Designing an antibody Fv against ribosomal RNA large subunit methyltransferase H

The target is ribosomal RNA large subunit methyltransferase H from the Terrabacteria group.

Target sequence: MIKVICVGKIKEEYLSLMINDYYKRINKYHKLEIIELKDSNIEAEGELILKNLKPTDYIITCEIDGKNLSSVELSNKINEWFISNSNLVFIIGGSDGIDERIKKMSNYKLSFGRNTFPHGVFRAILLEQLYRSFKILNNETYHK

Starting Fv, numbered sequentially along each chain: VH: QVQLQESGPGLVKPSETLSLTCTVSGFSVSDNDWHWVRQAPGKGLEWLGVIKDDGSTNYNTPFTSRLTISVDTSKNQFSLKLSSVTAADTAVYYCARLDIKYFDHWGQGTLVTVSS VL: EIVLTQSPDFQSVTPKEKVTITCRASQSVNSNLHWYQQKPDQSPKLLIKHADTLESGIPSRFSGSGSGTDFTLTINSLEAEDAATYYCQQWQNGQSTFGQGTKLEIK

Structure prediction before any mutation:
């Protein structure tokens, strides 16, 4: 299973439709669950994230200072992670970032570059890259 | 409080199967991941494997051909079987619970001696 | 497999002294390095989780530090009851490993 834990609600209908479209596309390749948490202060957000983690989850935190991967590199990492782990959990923090407790338990820190994105846009980007990764791994036309 | 207790034979003959049970109290065996760890006399701790809440298992590489971990939800227990044992398998065996990346609860341990 | 190497294997120490034990990982474990104390004929006891977070009920003379591959357990002002074997542990990629242990004895 892939789980995406994200802080904050999507207010824009066009983003909600885009996210739902990628959600459906990804589910054709792998079971995906999106968990949307209430935004608040960083400590309270951290508590909500902790409640949704399992002891043996492979935890990927999305952080600006994480490792920046190409789409091919990310697809290879996802394949590698699934060899040893049945559950991958991607964490997208709120506007103030991710609680340090969560960062400390992260197995991999992933960056999509040094830019700052609205959380809804970032969520859509992450889902698009997950879908792209499955297209690459299945040798299907999408990535050029 | 979560409590873990190992049980099983303290003596096993070489080439036979070592079999242990961990009884879980204060928590449902279905709702967590459960581990076995052993310690040979005078030696360090060695992780053996896990059974997860979905029933899947993962074993330490040297043990993948000999080790089986299983769950009995009706008795709130999980079990270890180690086949083809030798004197090198003489150890204290612990059951343990992993919280996020660390072991927060341990059984008392049970000594298993492999001898003719 | 991630190998954890502790140093020293043994240390004979005087009460009230500062003691430092190190753990080196063969690959990065980020902050997922944990410390246990084991007294003779007892189960291991969690001391430090996630490199530097003291477990509830553990005396403040224990502390941890480090990230990535290099980690330290410190006992400030050693007490007689701290004579034990200490282990580091990690969990990554569906497996756990332990360091070989560090035995502390009181002079």

Every structure here, and every gain or loss in stability, is computed rather than measured.

1. What happens if we combine heavy-chain N32S and I100L with light-chain N32L? The starting design has no reliable placement on the target, so we cannot say what the old residues touch. The variant is predicted to destabilize the complex. Its own placement is also uncertain, leaving no contacts to explain the result, and the starting design remains the current lead.

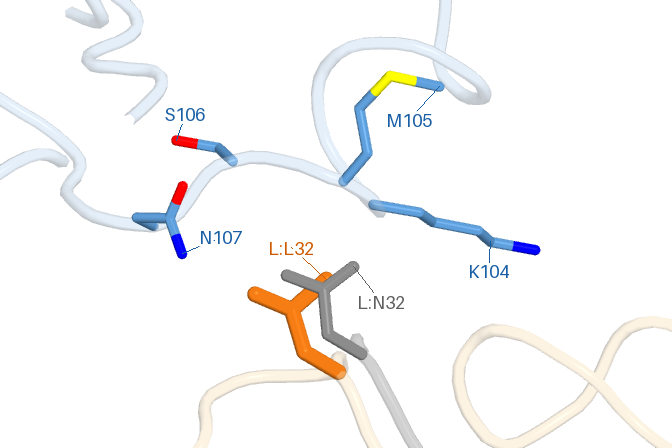
Light-chain N32L with target Lys104, Met105, Ser106 and Asn107; in close-ups the old side chain is gray, the new one orange and the target's residues blue. The close-ups each come from a single predicted structure, whose polar contacts are dashed; some don't hold up in repeat predictions, and the text doesn't count them.

2. What about heavy-chain K101G, which removes a positive side chain from CDR-H3, together with light-chain S31A, which removes a hydroxyl from CDR-L1? The prediction is a less stable complex, and both changes are dropped. Glycine may loosen the loop, but there is no dependable structure to confirm it.

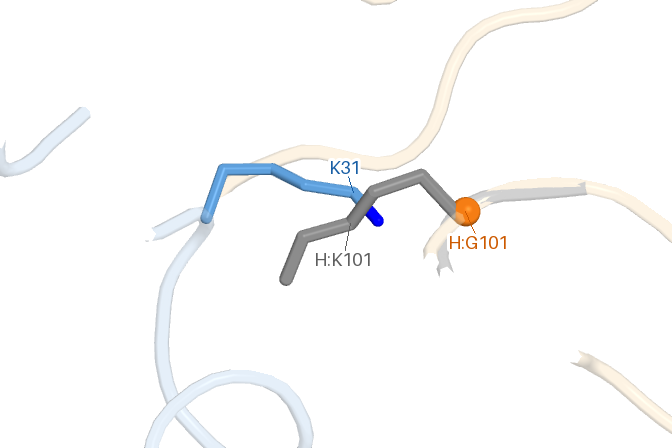
Heavy-chain K101G with target Lys31, the old binder superimposed on the new pose.

3. How do branched side chains fare in place of two serines, as heavy-chain S56V and light-chain S31T? They are predicted to destabilize the complex. Threonine keeps a hydroxyl and valine does not, but with the binding geometry unresolved we cannot tell which change matters.

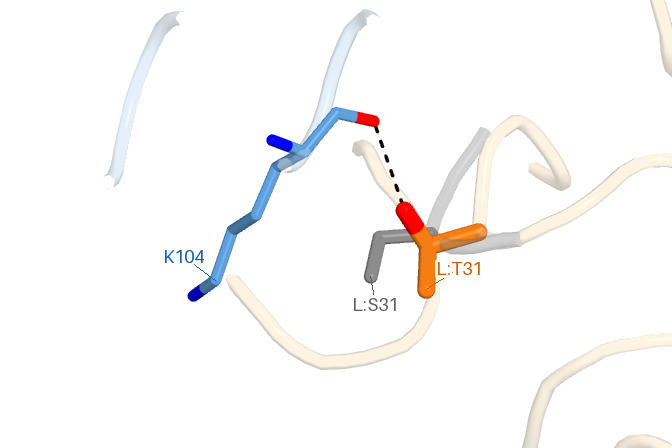
Light-chain S31T with target Lys104.

4. Suppose we alter only the light chain, bringing in a ring with N32H and removing a negative charge with D52G? This pair also lowers the predicted stability. The antibody still finds no definite position, so the cause stays open.

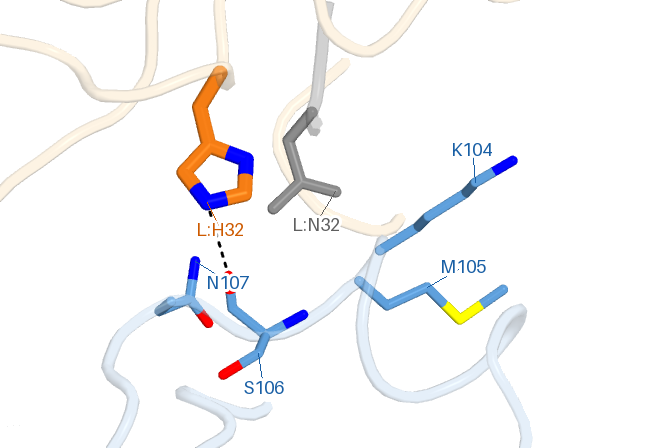
Light-chain N32H with target Lys104, Met105, Ser106 and Asn107.

5. What follows from trimming two polar side chains, through heavy-chain D53S in CDR-H2 and light-chain S31A? The modelled complex is destabilized, and no trustworthy contacts show why.

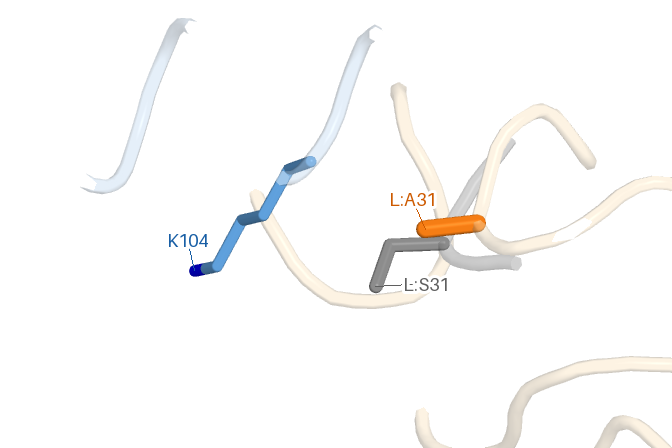
Light-chain S31A with target Lys104.

6. And what does light-chain D52G do alone? It is predicted to destabilize the complex, so the starting design is still the current lead. This time a single change is responsible. The aspartate may contribute through its charge or by restraining CDR-L2, though neither design is placed well enough to decide.

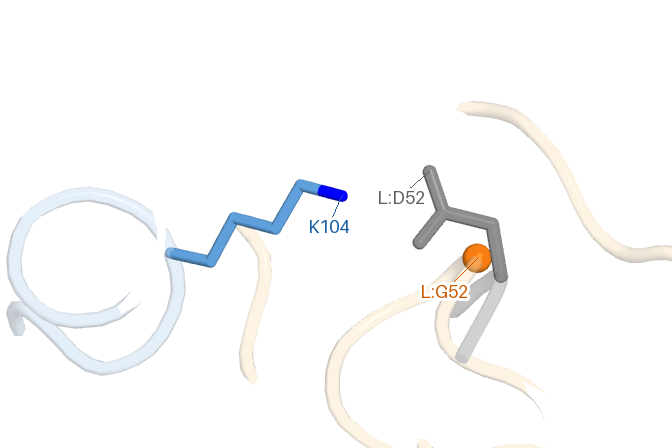
Light-chain D52G with target Lys104.

7. What would you expect from heavy-chain L98M, which exchanges one hydrophobic CDR-H3 side chain for another of similar size? The leucine's partners are unknown. The change is predicted to stabilize the complex greatly, and the variant becomes the current lead. The antibody now takes a well-defined position, with heavy-chain Met98 resting against Pro55 in a target loop. Methionine is unbranched and flexible, so it probably fits against the proline ring in a way that forked leucine cannot.

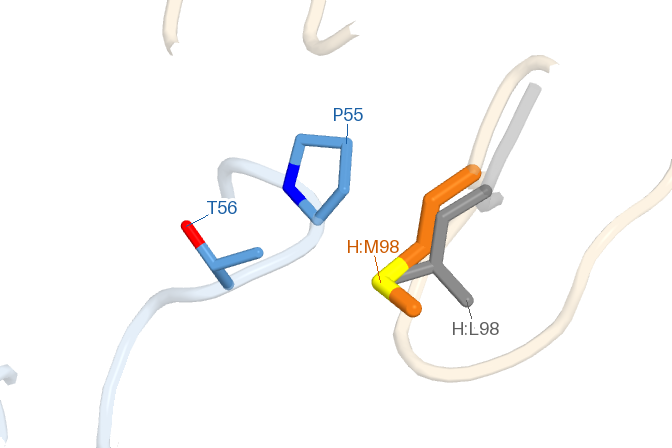
Heavy-chain L98M with target Pro55 and Thr56.

8. What if we now make heavy-chain D33E with light-chain N32D and W91K? In the current lead, heavy-chain Asp33 lies against target Pro55 and hydrogen-bonds to Thr56. Light-chain Asn32 hydrogen-bonds to the backbone of target Met105 and Ser106 and leans on Met105, while light-chain Trp91 covers target Thr56. The variant is predicted to destabilize the complex severely and is set aside. It has no reliable placement, but each change is suspect: glutamate lengthens a side chain already in contact, aspartate lacks the amide's hydrogen-bond donor, and lysine replaces a broad ring with a charge.

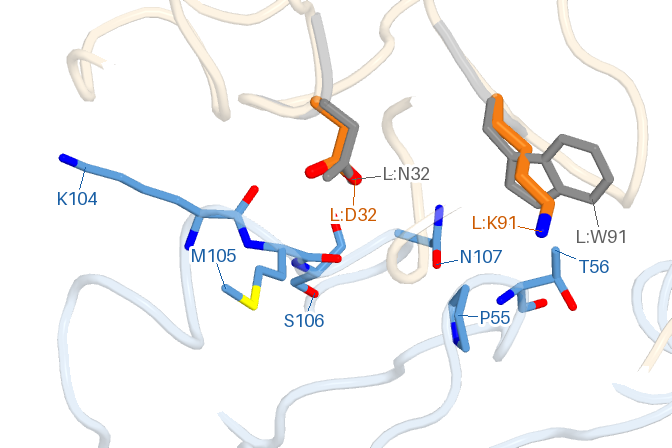
Light-chain N32D and W91K, superimposed on the earlier design's pose, with target Pro55, Thr56 and Lys104 through Asn107.

9. How does the complex respond to heavy-chain M98F with light-chain D52G and N93M? Heavy-chain Met98 sits on target Pro55, light-chain Asp52 forms a salt bridge with target Lys104, and light-chain Asn93 grazes target Tyr58, Ser84 and Asn85. Predicted stability falls sharply, and the current lead stands. No new contacts can be trusted. Glycine cannot make the salt bridge, and a rigid phenyl ring may fit the proline poorly, but we cannot divide the blame among three changes.

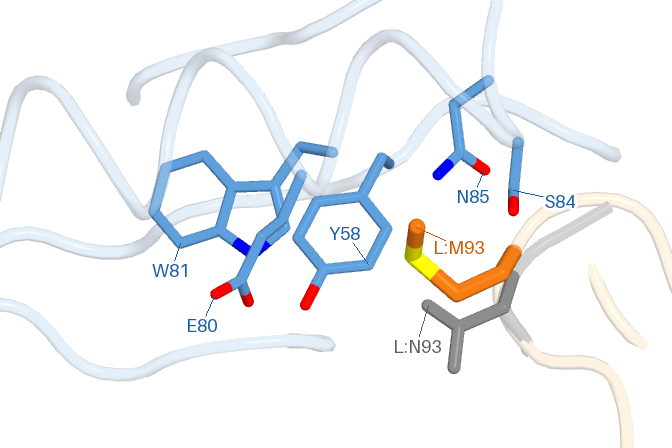
Light-chain N93M, superimposed on the earlier design's pose, with target Tyr58, Glu80, Trp81, Ser84 and Asn85.

10. What comes of light-chain T53K and N93V? Both old residues make only faint contact, Thr53 with target Lys104 and Asn93 with target Tyr58, Ser84 and Asn85. The pair is predicted to destabilize the complex greatly and is not kept. The binding position becomes uncertain. The new lysine may repel target Lys104, or valine may be a poor neighbor for polar groups.

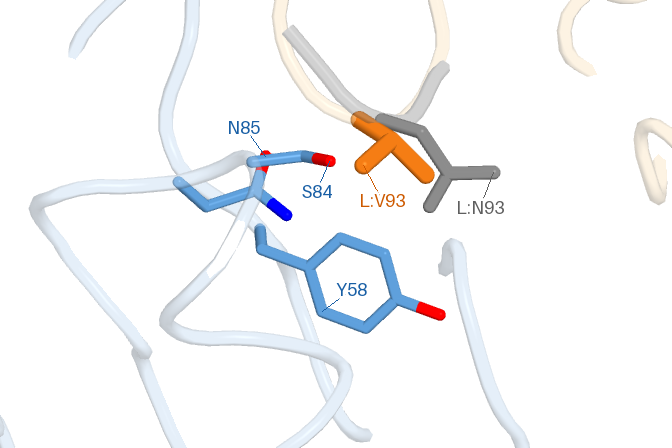
Light-chain N93V, superimposed on the earlier design's pose, with target Tyr58, Ser84 and Asn85.

11. Where do heavy-chain S28I and N58K take us, together with light-chain S96A? Neither serine has a steady target contact, and heavy-chain Asn58 only brushes target Ser84. The variant is predicted to stabilize the complex, and all three changes enter the current lead. Heavy-chain Lys58 hydrogen-bonds to the backbone of target Ser84, while the other two new residues still lack steady partners. Nearby, heavy-chain Lys52 gains packing and a hydrogen bond with target Thr56, as heavy-chain Asp33 loses its bond to that threonine. The new lysine's longer reach or this rearrangement could explain the gain, but no change is tested alone.

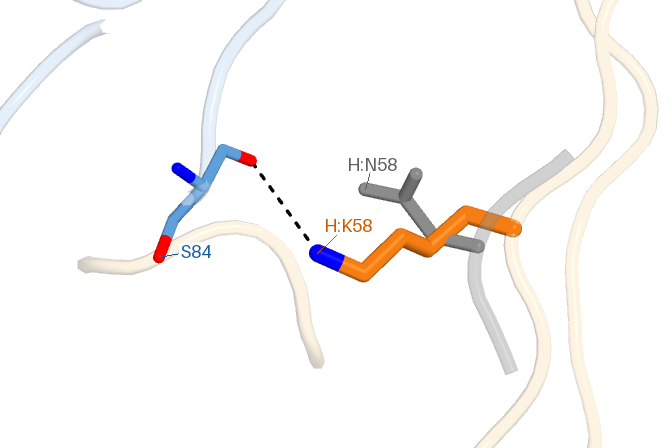
Heavy-chain N58K with target Ser84.

12. What does light-chain N93W do, putting tryptophan where asparagine skims target Tyr58, Ser84 and Asn85? It strongly destabilizes the modelled complex, so asparagine stays. The variant cannot be placed with confidence. Methionine and valine here also appear in much less stable variants, albeit with other changes, which suggests that this edge of the interface prefers a small polar group to a hydrophobic one.

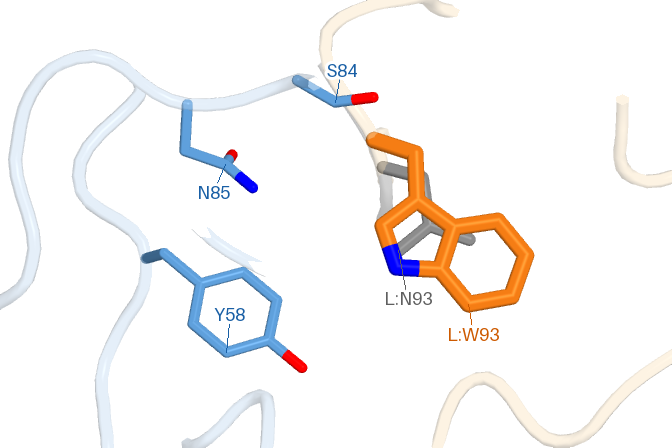
Light-chain N93W with target Tyr58, Ser84 and Asn85.

13. How about heavy-chain K52R with light-chain S31G? Heavy-chain Lys52 hydrogen-bonds to target Thr56 and Ser86 and presses against Thr56, while light-chain Ser31 rests on target Lys104. The prediction is a more stable complex, and this variant becomes the current lead. The arginine keeps only the hydrogen bond to target Thr56, and the glycine forms a backbone-to-backbone hydrogen bond with target Lys104. Losing a side chain may let CDR-L1 approach closely enough for that bond, although the credit belongs to the pair.

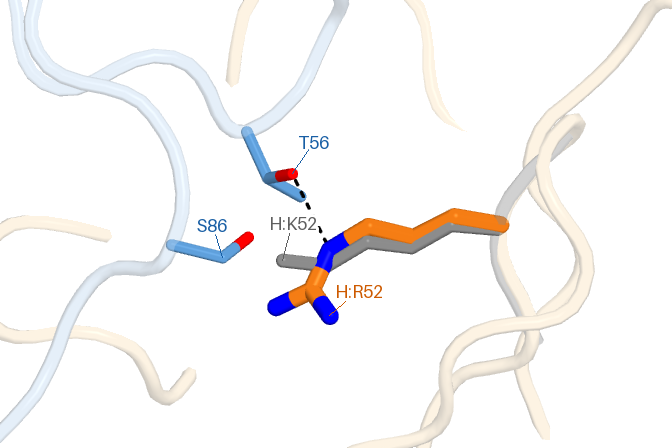
Heavy-chain K52R with target Thr56 and Ser86.

14. What is the effect of heavy-chain I100W, where isoleucine nestles against target Leu53 and Met105? A large destabilization is predicted, and the change is discarded. The antibody no longer has a clear position. Both residues are hydrophobic, so size and shape are the likely problem: this patch seems to have room for a compact aliphatic group but not for an indole.

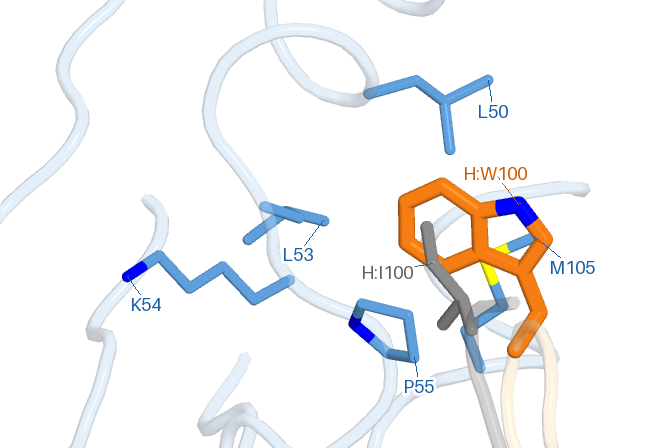
Heavy-chain I100W with target Leu50, Leu53, Lys54, Pro55 and Met105.

15. What happens with heavy-chain K101G and light-chain G31A? Heavy-chain Lys101 makes a backbone-to-backbone hydrogen bond with target Pro55 and also bonds to target Asn107 and the Asp57 backbone. Light-chain Gly31 holds the backbone of target Lys104. The variant is predicted to destabilize the complex greatly, and neither change is kept. Its contacts cannot be assigned. Removing the lysine probably dismantles a link between two target loops, and alanine's methyl group may hinder the close approach of CDR-L1.

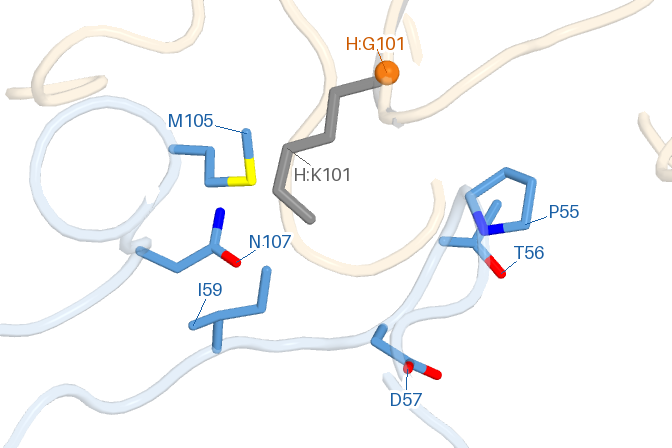
Heavy-chain K101G, superimposed on the earlier design's pose, with target Pro55, Thr56, Asp57, Ile59, Met105 and Asn107.

The best design overall is variant 13, whose complex is predicted to be far more stable than that of the starting design. It carries heavy-chain S28I, K52R, N58K and L98M, with light-chain S31G and S96A.

Final sequence: VH: QVQLQESGPGLVKPSETLSLTCTVSGFIVSDNDWHWVRQAPGKGLEWLGVIRDDGSTKYNTPFTSRLTISVDTSKNQFSLKLSSVTAADTAVYYCARMDIKYFDHWGQGTLVTVSS VL: EIVLTQSPDFQSVTPKEKVTITCRASQSVNGNLHWYQQKPDQSPKLLIKHADTLESGIPSRFSGSGSGTDFTLTINSLEAEDAATYYCQQWQNGQATFGQGTKLEIK

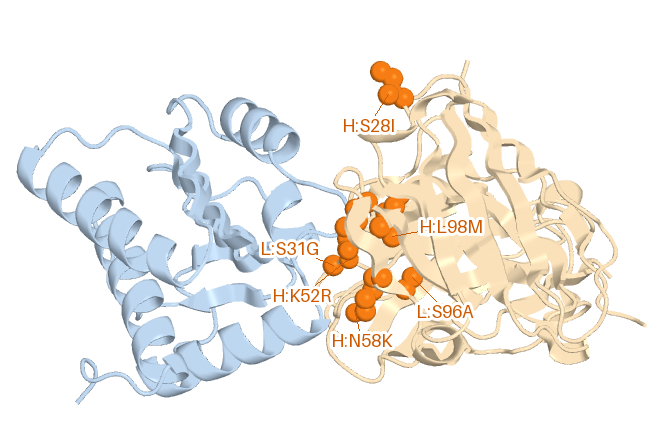
The whole final complex, with the target pale blue, the binder pale orange and the side chains that differ from the start as orange spheres.

So what does this target want from a binder? The predictions favor gripping two target stretches, Leu53 to Asp57 and Lys104 to Asn107. At the first, the clearest preference is for flexible methionine at heavy-chain position 98, against target Pro55. Around it, heavy-chain Asp33 also meets that proline, heavy-chain Asp53 pairs with target Lys54, and heavy-chain Arg52 and light-chain Trp91 give target Thr56 a hydrogen bond and an aromatic surface. Two heavy-chain residues span both stretches: compact, hydrophobic Ile100 and long, hydrogen-bonding Lys101.

At the second stretch, the predictions favor mostly polar light-chain partners. Asp52 offers target Lys104 a negative charge, Thr53 adds a hydrogen bond, and Gly31 bonds to its backbone. Light-chain Asn30, Asn32 and Gln92 hydrogen-bond along the target backbone from Met105 to Asn107, while light-chain His50 lies against target Met105.

The predictions disfavor tryptophan at heavy-chain position 100 or light-chain position 93, and glycine in place of light-chain Asp52. Less certainly, because the changes come in groups, they also argue against removing heavy-chain Lys101, putting a positive charge beside target Lys104, or placing other hydrophobic residues at light-chain position 93.